# Swapping side chains on a minibinder for a Sphingomonas response regulator

A methionine sits amid a greasy helical patch on this Sphingomonas response regulator, with acidic residues to one side and a strand nearby. That surface is the site for a 72-residue minibinder.

The target: MTDPLRLLFVDDDEDIRAIIGMALGLDGALEVRWASGGYEALRMLEDRRWQPECILLDVQMPDVSGDKVLSAIRSVPRAVDLPVILLTANVRSGDIMRYLGLGAIGVIAKPFDPLRLASEVRIMLEQARPVQSH

The starting binder: PEYEFRFRPGPDDEAGKREYIEQLKEMIDRLRRIIRKYSNSGKYSKELISQFESFLEYLEELREEYEEELRQ

Predicted structure:
């Protein structure tokens, strides 16, 4: 049995956070913590007591867009290499390519299936993981 | 804190099953309220609401499964 994957989920919508938290928590392979926006997420990334292994980041937030938050995350030394997955309604191929160019490892489309969300996150992480060396 | 979720209880863990059932009931109640709040609002697409309804059905089935196990 492996330790739970530590996931930071960033979304300003309290109800979306609740639903995604239910869905990801049921999996049992994930330990999920929340941020209500980009500034809270950046503060949490500077806290050495808990460090996520992946960030699930909503793009459409009214105070700071997710792509701006992604750019900011890439300037935090501890988080510069952390996998970031964007959650977005906009799945046009040009927009997906732009998000990948900003450093996202993947994009999850809305509408999403809460029952499949944890497996989608794990698949993206497995595909992005570097090969371990001895 | 948005959610602290207990891992699924083992087959012989009666107290753990009771605690897990209570968590499922809380999740079901909250998800029902969210679905009702937004069903006619337009904030969430009809497709997203339908996914939440399918998730609610899954939670209800899971809760019943554990309640049935306790009855046996």
């Amino acid at each position: 049995m492996t330790d739970p994957l530590r996931l930071l989920f960033v979304d300003d919508d309290e109800d979306i956070r609740a639903i995604i938290g239910m869905a990801l928590g049921l999996d049992g392979a994930l330990e999920v913590r929340w941020a209500s926006g980009g500034y809270e997420a950046l503060r949490m990334l500077e806290d050495r007591r808990w460090q996520p292994e992946c960030i699930l980041l909503d793009v459409q937030m009214p105070d700071v867009s997710g792509d701006k938050v992604l750019s900011a995350i890439r300037s935090v030394p501890r988080a510069v290499d952390l996998p970031v997955i964007l959650l977005t309604a906009n799945v046009r191929s040009g927009d997906i390519m732009r998000y990948l160019g900003l450093g996202a490892i993947g994009v999850i489309a809305k509408p999403f299936d809460p029952l499949r969300l944890a497996s989608e996150v794990r698949i993206m992480l497995e595909q992005a993981r570097p090969v371990q060396s001895h | 804190p948005e959610y602290e979720f207990r891992f699924r209880p083992g087959p012989d863990d009666e107290a753990g099953k009771r605690e897990y059932i209570e968590q499922l009931k809380e999740m079901i109640d909250r998800l029902r309220r969210i679905i009702r709040k937004y069903s006619n609002s337009g904030k969430y697409s009809k497709e997203l609401i339908s996914q939440f309804e399918s998730f609610l059905e899954y939670l209800e089935e899971l809760r019943e499964e554990y309640e049935e196990e306790l009855r046996q």

The binder brings two helices and an N-terminal loop. Each step makes several swaps in the incumbent, the best design so far, so no swap is tested alone. Structures and outcomes all come from computer prediction, and none is measured.

## F5M/L31E/Q51M/L59V

Binder F5 rests on target G25 and L26, L31 on target I19, and Q51 on target F112 and D113. L59 grazes target L26. Does this step leave the target more firmly bound?

No, less firmly, the prediction says. M51 adds target P111, but M5 barely makes contact. E31 moves against target M22, where a charge probably sits badly.

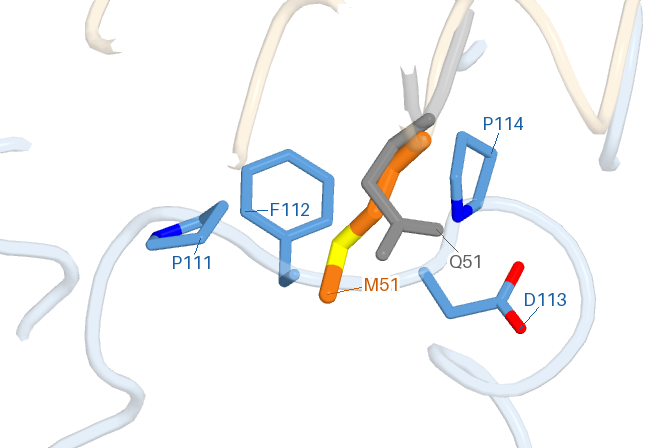
Q51M beside target P111, F112, D113 and P114, with the old side chain gray, the new one orange and the target blue. Throughout, dashed lines are the polar contacts of just the one model drawn; the discussion ignores those that don't recur across predictions.

## Y38S/Y44E/L48V/Q51V

Binder Y38 and Y44 hydrogen-bond to target D15 and D13 respectively, while L48 and Q51 share target F112. Where does the variant stand?

Behind the incumbent in predicted binding. Both hydrogen bonds go, neither valine reaches target F112, and E44 brings a likely repulsive charge close to target D13.

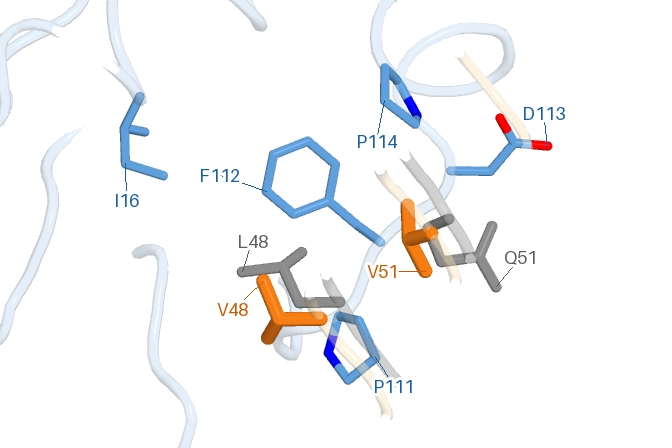
Q51V and L48V near target I16, P111, F112 and P114.

## E2N/R6N/F52L/E69K

Binder E2 forms a salt bridge with target R17, and F52 covers target I16, I19 and P114. R6 and E69 have no steady partner. Do these swaps raise predicted binding?

They do, and this becomes the incumbent. Of its three partners, position 52 keeps only target I19, but the pose shifts: binder E4 meets target R33, and F7 makes a backbone hydrogen bond with target G25. The smaller leucine may allow this reseating.

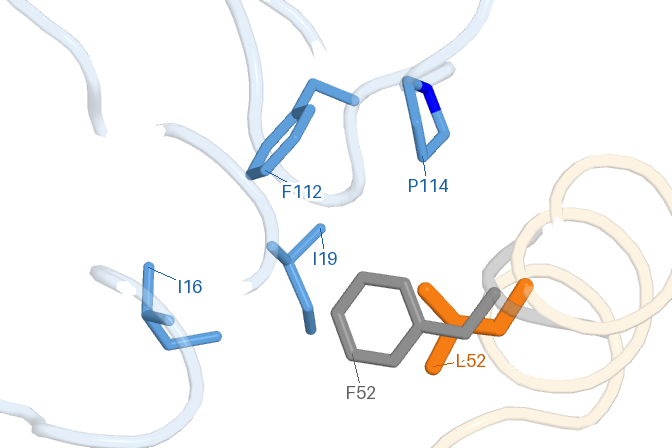
F52L among target I16, I19, F112 and P114.

## F7W/K37N/Q51I/F55E

Binder F7 lies on target M22, G25 and L26, K37 pairs with target D15, and Q51 touches target D113. F55 nestles among target M22, A23, L26, P114 and L115. Is the modelled grip firmer?

No, far weaker, with no reliable pose. Putting a charge in the greasy pocket around F55 is a likely cause, and K37N forfeits a salt bridge too.

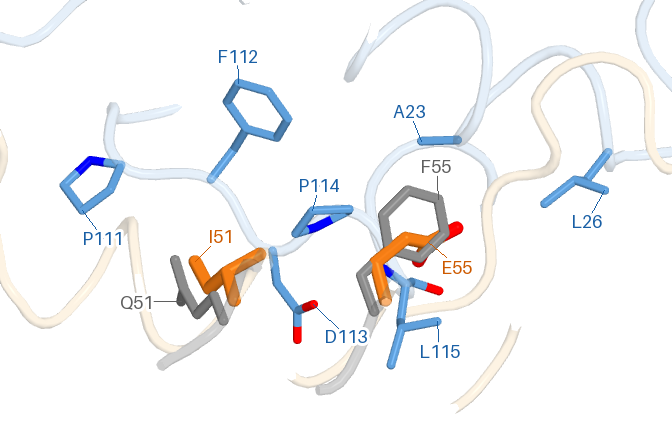
F55E and Q51I, overlaid on the incumbent's pose, near target A23, L26, D113, P114 and L115.

## F5Y/I34H/S54M

Binder F5 now sits against target F9, G21, V32 and W34. I34 covers target D15 and I19, and S54 brushes target L115. How does this variant compare?

It is predicted to fall far behind, and cannot be placed with confidence. Two nonpolar contact residues gain polar groups, which may suit neither spot.

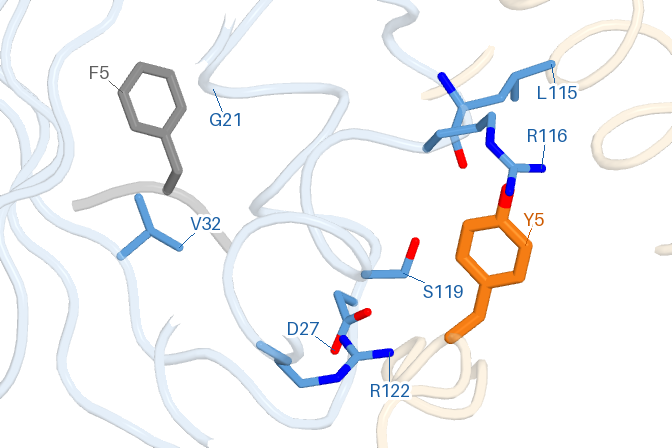
F5Y, overlaid on the incumbent's pose, with target G21, D27 and V32.

## K37Y/L48Y/F55V

These swaps replace the binder's salt bridge to target D15, its leucine on target P111 and its pocket phenylalanine. Does computed binding rise?

It drops sharply, leaving the pose uncertain. Valine is greasy but probably too short for the pocket, and tyrosine cannot replace lysine's charge.

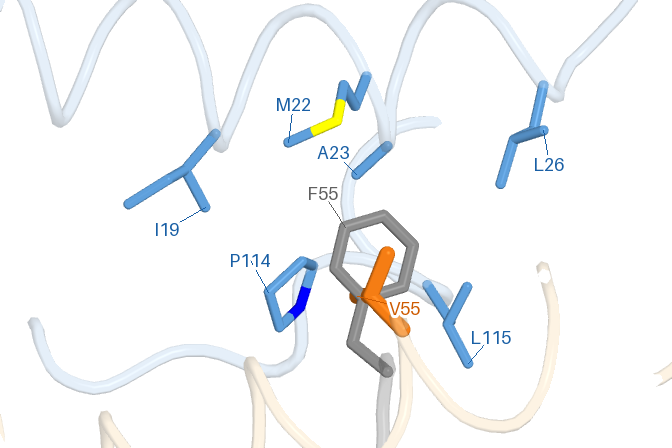
F55V facing target M22, A23, L26, P114 and L115.

## E4R/N6E/Y58M

Binder E4 pairs with target R33, N6 skims target G25, and Y58 leans on target L115. Is the target held more tightly?

Less tightly, in the model. M58 keeps its partner, but the charge reversal removes the salt bridge, and binder F7 leaves target G25 and L26. The loop seems to loosen.

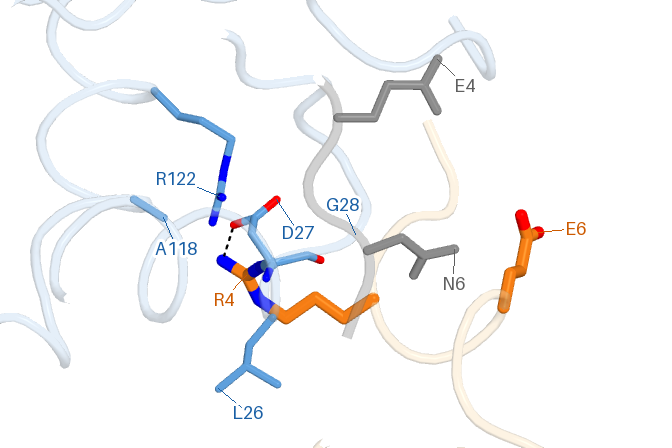
E4R and N6E, with the old binder overlaid on the new pose, near target L26, D27 and G28.

## E4Q/F7I/L52T

Binder E4 holds target R33, F7 bonds to target G25's backbone, and L52 touches target I19. Ahead or behind?

Behind, by prediction. I7 and T52 keep their packing partners, but the salt bridge and backbone bond disappear, which may explain the drop.

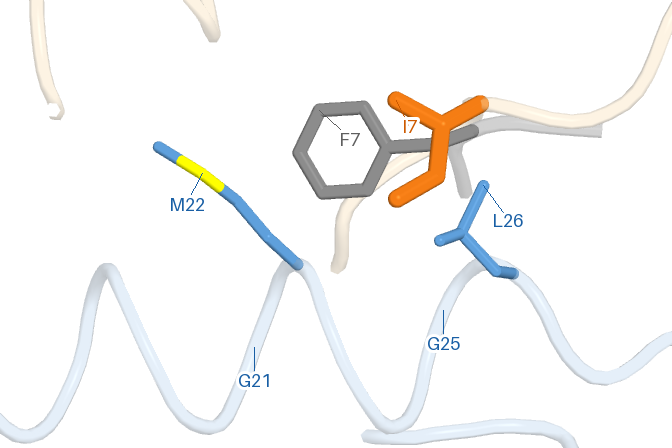
F7I against target G21, M22, G25 and L26.

## E4R/E47A/L52V/F55H

Binder E4, E47 and L52 meet target R33, P111 and I19 respectively, and F55 fills its pocket. Do the swaps help predicted binding?

They lower it greatly, and no trustworthy pose emerges. Histidine keeps a ring but is smaller and more polar, while arginine could repel target R33.

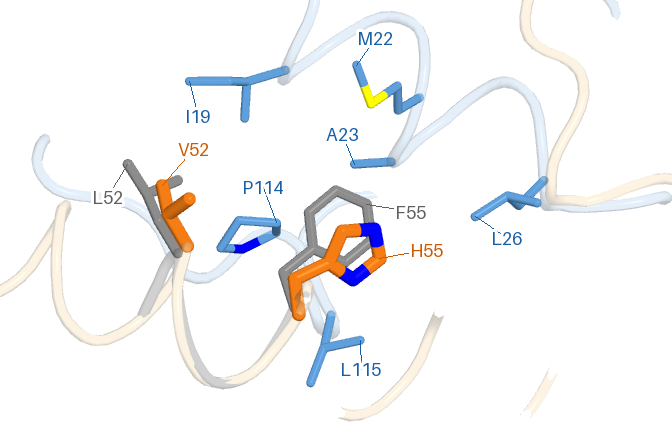
F55H and L52V, overlaid on the incumbent's pose, near target I19, M22, L26 and P114.

## F5V/R8K/F55Y

Binder F5 lies by target V32 and W34, R8 hydrogen-bonds to the backbone of target D27 and L30, and F55 occupies the pocket. Is the modelled hold stronger?

No, much weaker. Y55 hydrogen-bonds to the backbone of target M22 and A23, but loses target L26. V5 and K8 have no lasting contacts, so the loop may be as responsible as the hydroxyl.

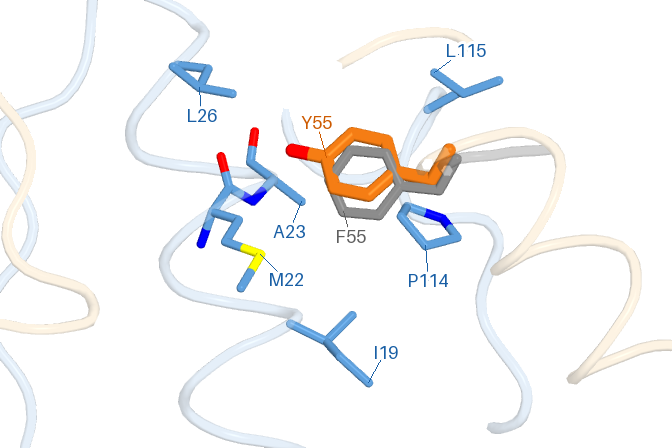
F55Y among target M22, A23, L26, P114 and L115.

## E4D/M27Y/Q51W

Binder E4 pairs with target R33, M27 rests on target M22, and Q51 on target D113. Where does this step land?

Far behind in predicted binding, without a dependable pose. Two bulky rings may crowd the helical face, and the shorter acid may miss its partner.

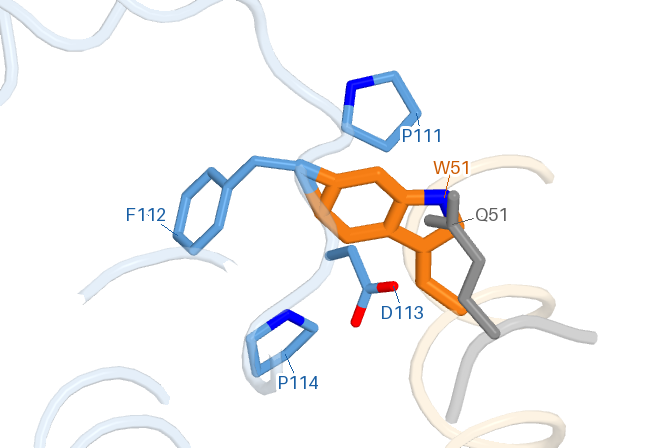
Q51W beside target P111, F112, D113 and P114.

## Y3H/N6W/R8L/F55D

Binder Y3 lies along target W34, N6 grazes target G25, R8 bonds to the target's backbone, and F55 sits in the pocket. Does computed binding improve?

It falls steeply, and the model cannot settle on a pose. Leucine lacks arginine's hydrogen-bonding groups, and aspartate is probably costly to bury.

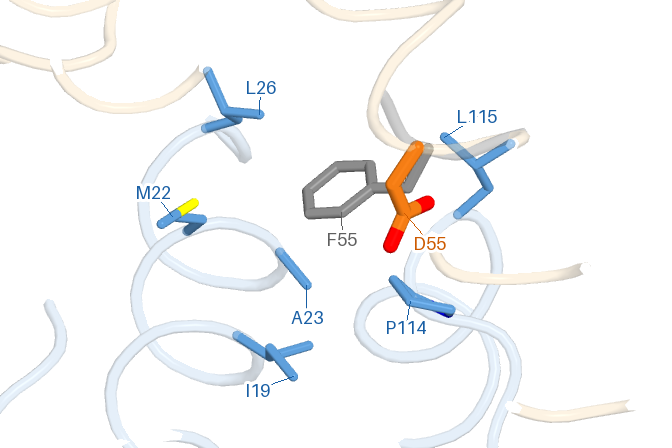
F55D, overlaid on the incumbent's pose, near target M22, A23, L26, P114 and L115.

## F7W/E47W/L48M/F55R

Binder F7 and F55 both touch target M22 and L26, while E47 and L48 share target P111. Is the target bound more firmly?

Far less firmly, the model suggests, with placement unclear. The pocket seems no kinder to positive charge than to negative, though two tryptophans complicate that reading.

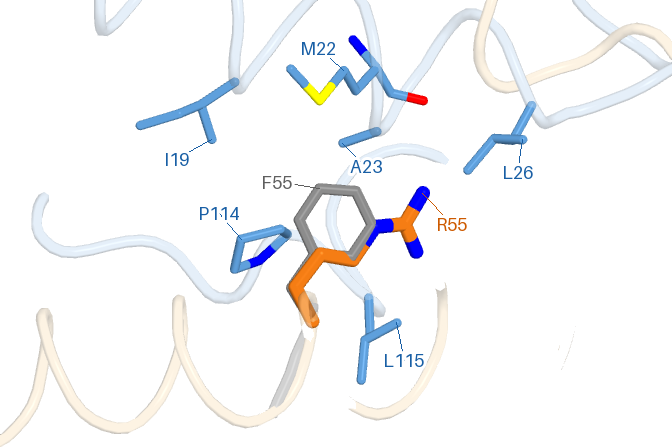
F55R, overlaid on the incumbent's pose, near target M22, A23, L26, P114 and L115.

## Y3H/I34E/L52A

Binder Y3 rests on target W34, and I34 and L52 both cover target I19. How does the variant rank?

Far behind, with no credible predicted pose. Target I19 would lose greasy cover, and E34 would sit by target D15, a like charge.

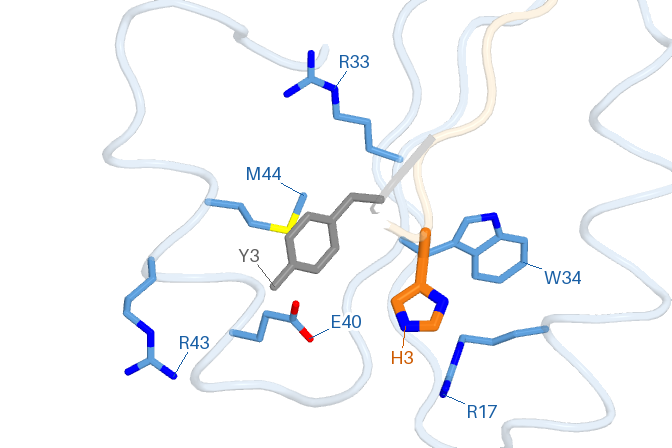
Y3H near target R17, R33, W34 and M44.

## F7Y/F55Y/L62A

Binder F7 and F55 press on target M22 and L26, and L62 just reaches target L26. Does this raise predicted binding?

No, it lowers it greatly and leaves the docking in doubt. Two new hydroxyls may be hard to accommodate on this nonpolar surface.

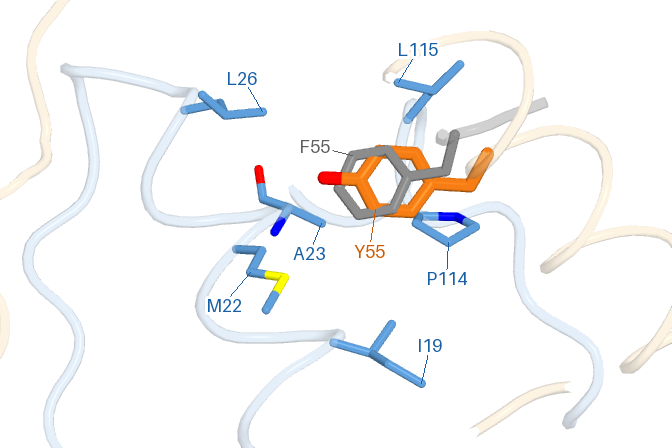
F55Y beside target I19, M22, A23, L26 and P114.

## F5I/L31Q/F55I/L59R

Binder F5 lies by target W34 and F55 in the pocket. L31 skims target I19 and M22, and L59 skims target L26. Is the computed grip tighter?

No, much looser, and no convincing pose appears. Two rings go while polar groups arrive beside the greasy patch, and either could hurt.

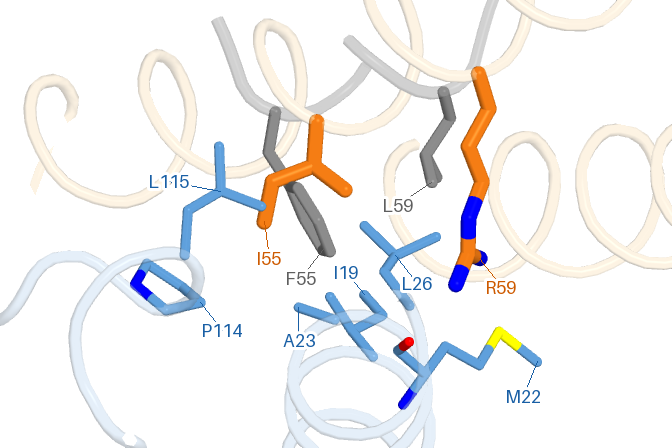
F55I and L59R near target M22, A23, L26 and L115.

## Y38N/S45Y/F55L

Binder Y38 rests on target D15, S45 brushes target P111, and F55 spans the pocket. Where does this variant fall?

Behind the incumbent, by prediction. N38 and Y45 find no steady partner, and L55 reaches only target P114. Leucine appears to fill the pocket incompletely.

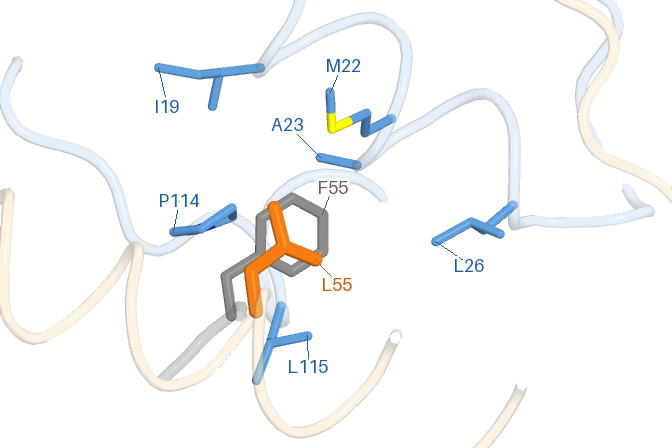
F55L facing target M22, A23, L26, P114 and L115.

## L48F/L59I/E61D

Binder L48 touches target P111, L59 grazes target L26, and E61 has no steady contact. Does predicted binding go up?

It does, giving a new incumbent. F48 stays on target P111, I59 packs against target L26, and binder R8 bonds to that leucine's backbone. Better nonpolar packing may outweigh the lost contacts of binder E4 with target R33 and F7 with target G25.

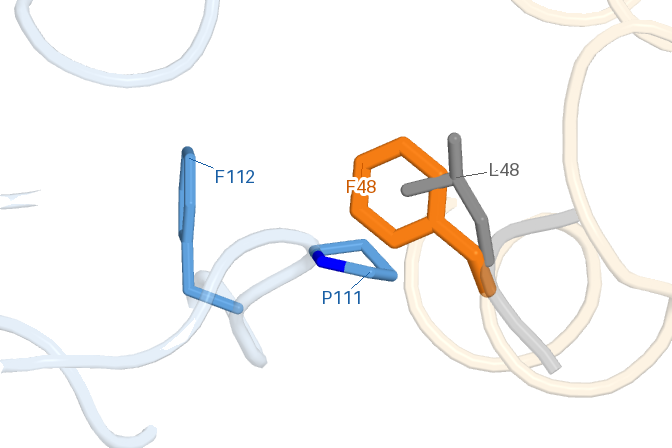
L48F beside target P111 and F112.

## P1F/F5Q/Y20M/L62Y

Binder P1 packs on target W34 and M44, with a backbone bond to the former. F5 now touches target G25, Y20 rests on target L26, and L62 grazes it. Is the hold firmer?

No, it is predicted to weaken. Y62 gains target L26, but Q5 and M20 lose their contacts. F1 lies on target E40 and M44, and giving up target W34 probably costs something.

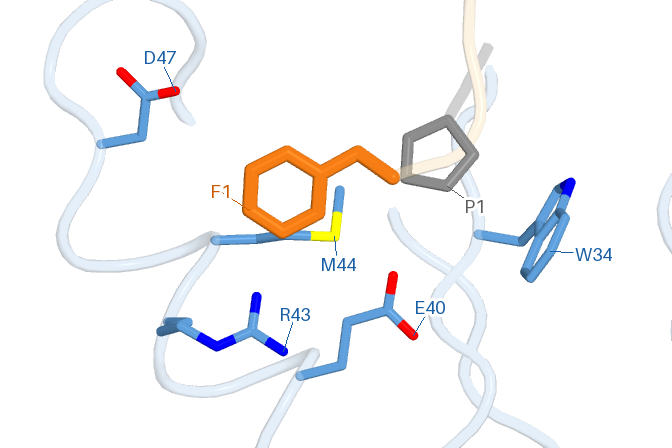
P1F near target W34, E40, R43 and M44.

## What this target wants

The best design combines E2N/R6N/F52L/E69K with L48F/L59I/E61D. It is predicted to bind far better than the start, with a confidently modelled interface.

Its sequence: PNYEFNFRPGPDDEAGKREYIEQLKEMIDRLRRIIRKYSNSGKYSKEFISQLESFLEYIEDLREEYEEKLRQ

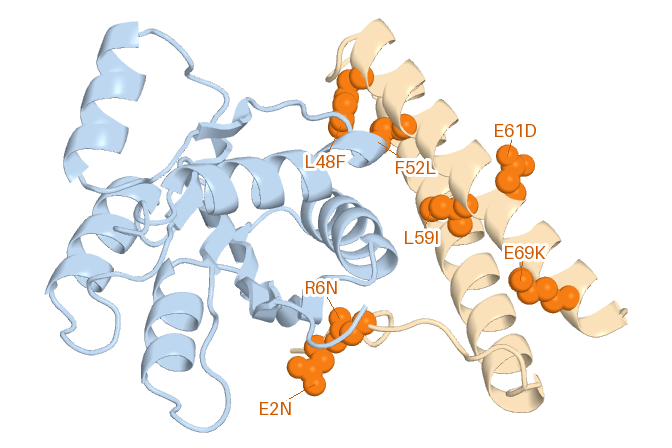
The final complex, with the target pale blue, the binder pale orange and side chains changed from the start as orange spheres.

The predictions favor phenylalanine at binder position 55, amid target M22, A23, L26, P114 and L115. Every variant replacing it does worse, though always alongside other swaps. Around it they favor greasy side chains: binder M27 and I59 on target L26, I34 and L52 on target I19, F48 on target P111, and Y58 on target L115.

At the acidic edge, the favored design offers binder R30 and K37 to target D15. Its N-terminal loop changes partners between poses, ending with backbone bonds from P1 and Y3 to target W34 and V32, and rings at positions 3 and 5 against the target.

The predictions argue against charged or undersized residues in the pocket, acids near target D13 and D15, and swaps that strip the loop of its contacts.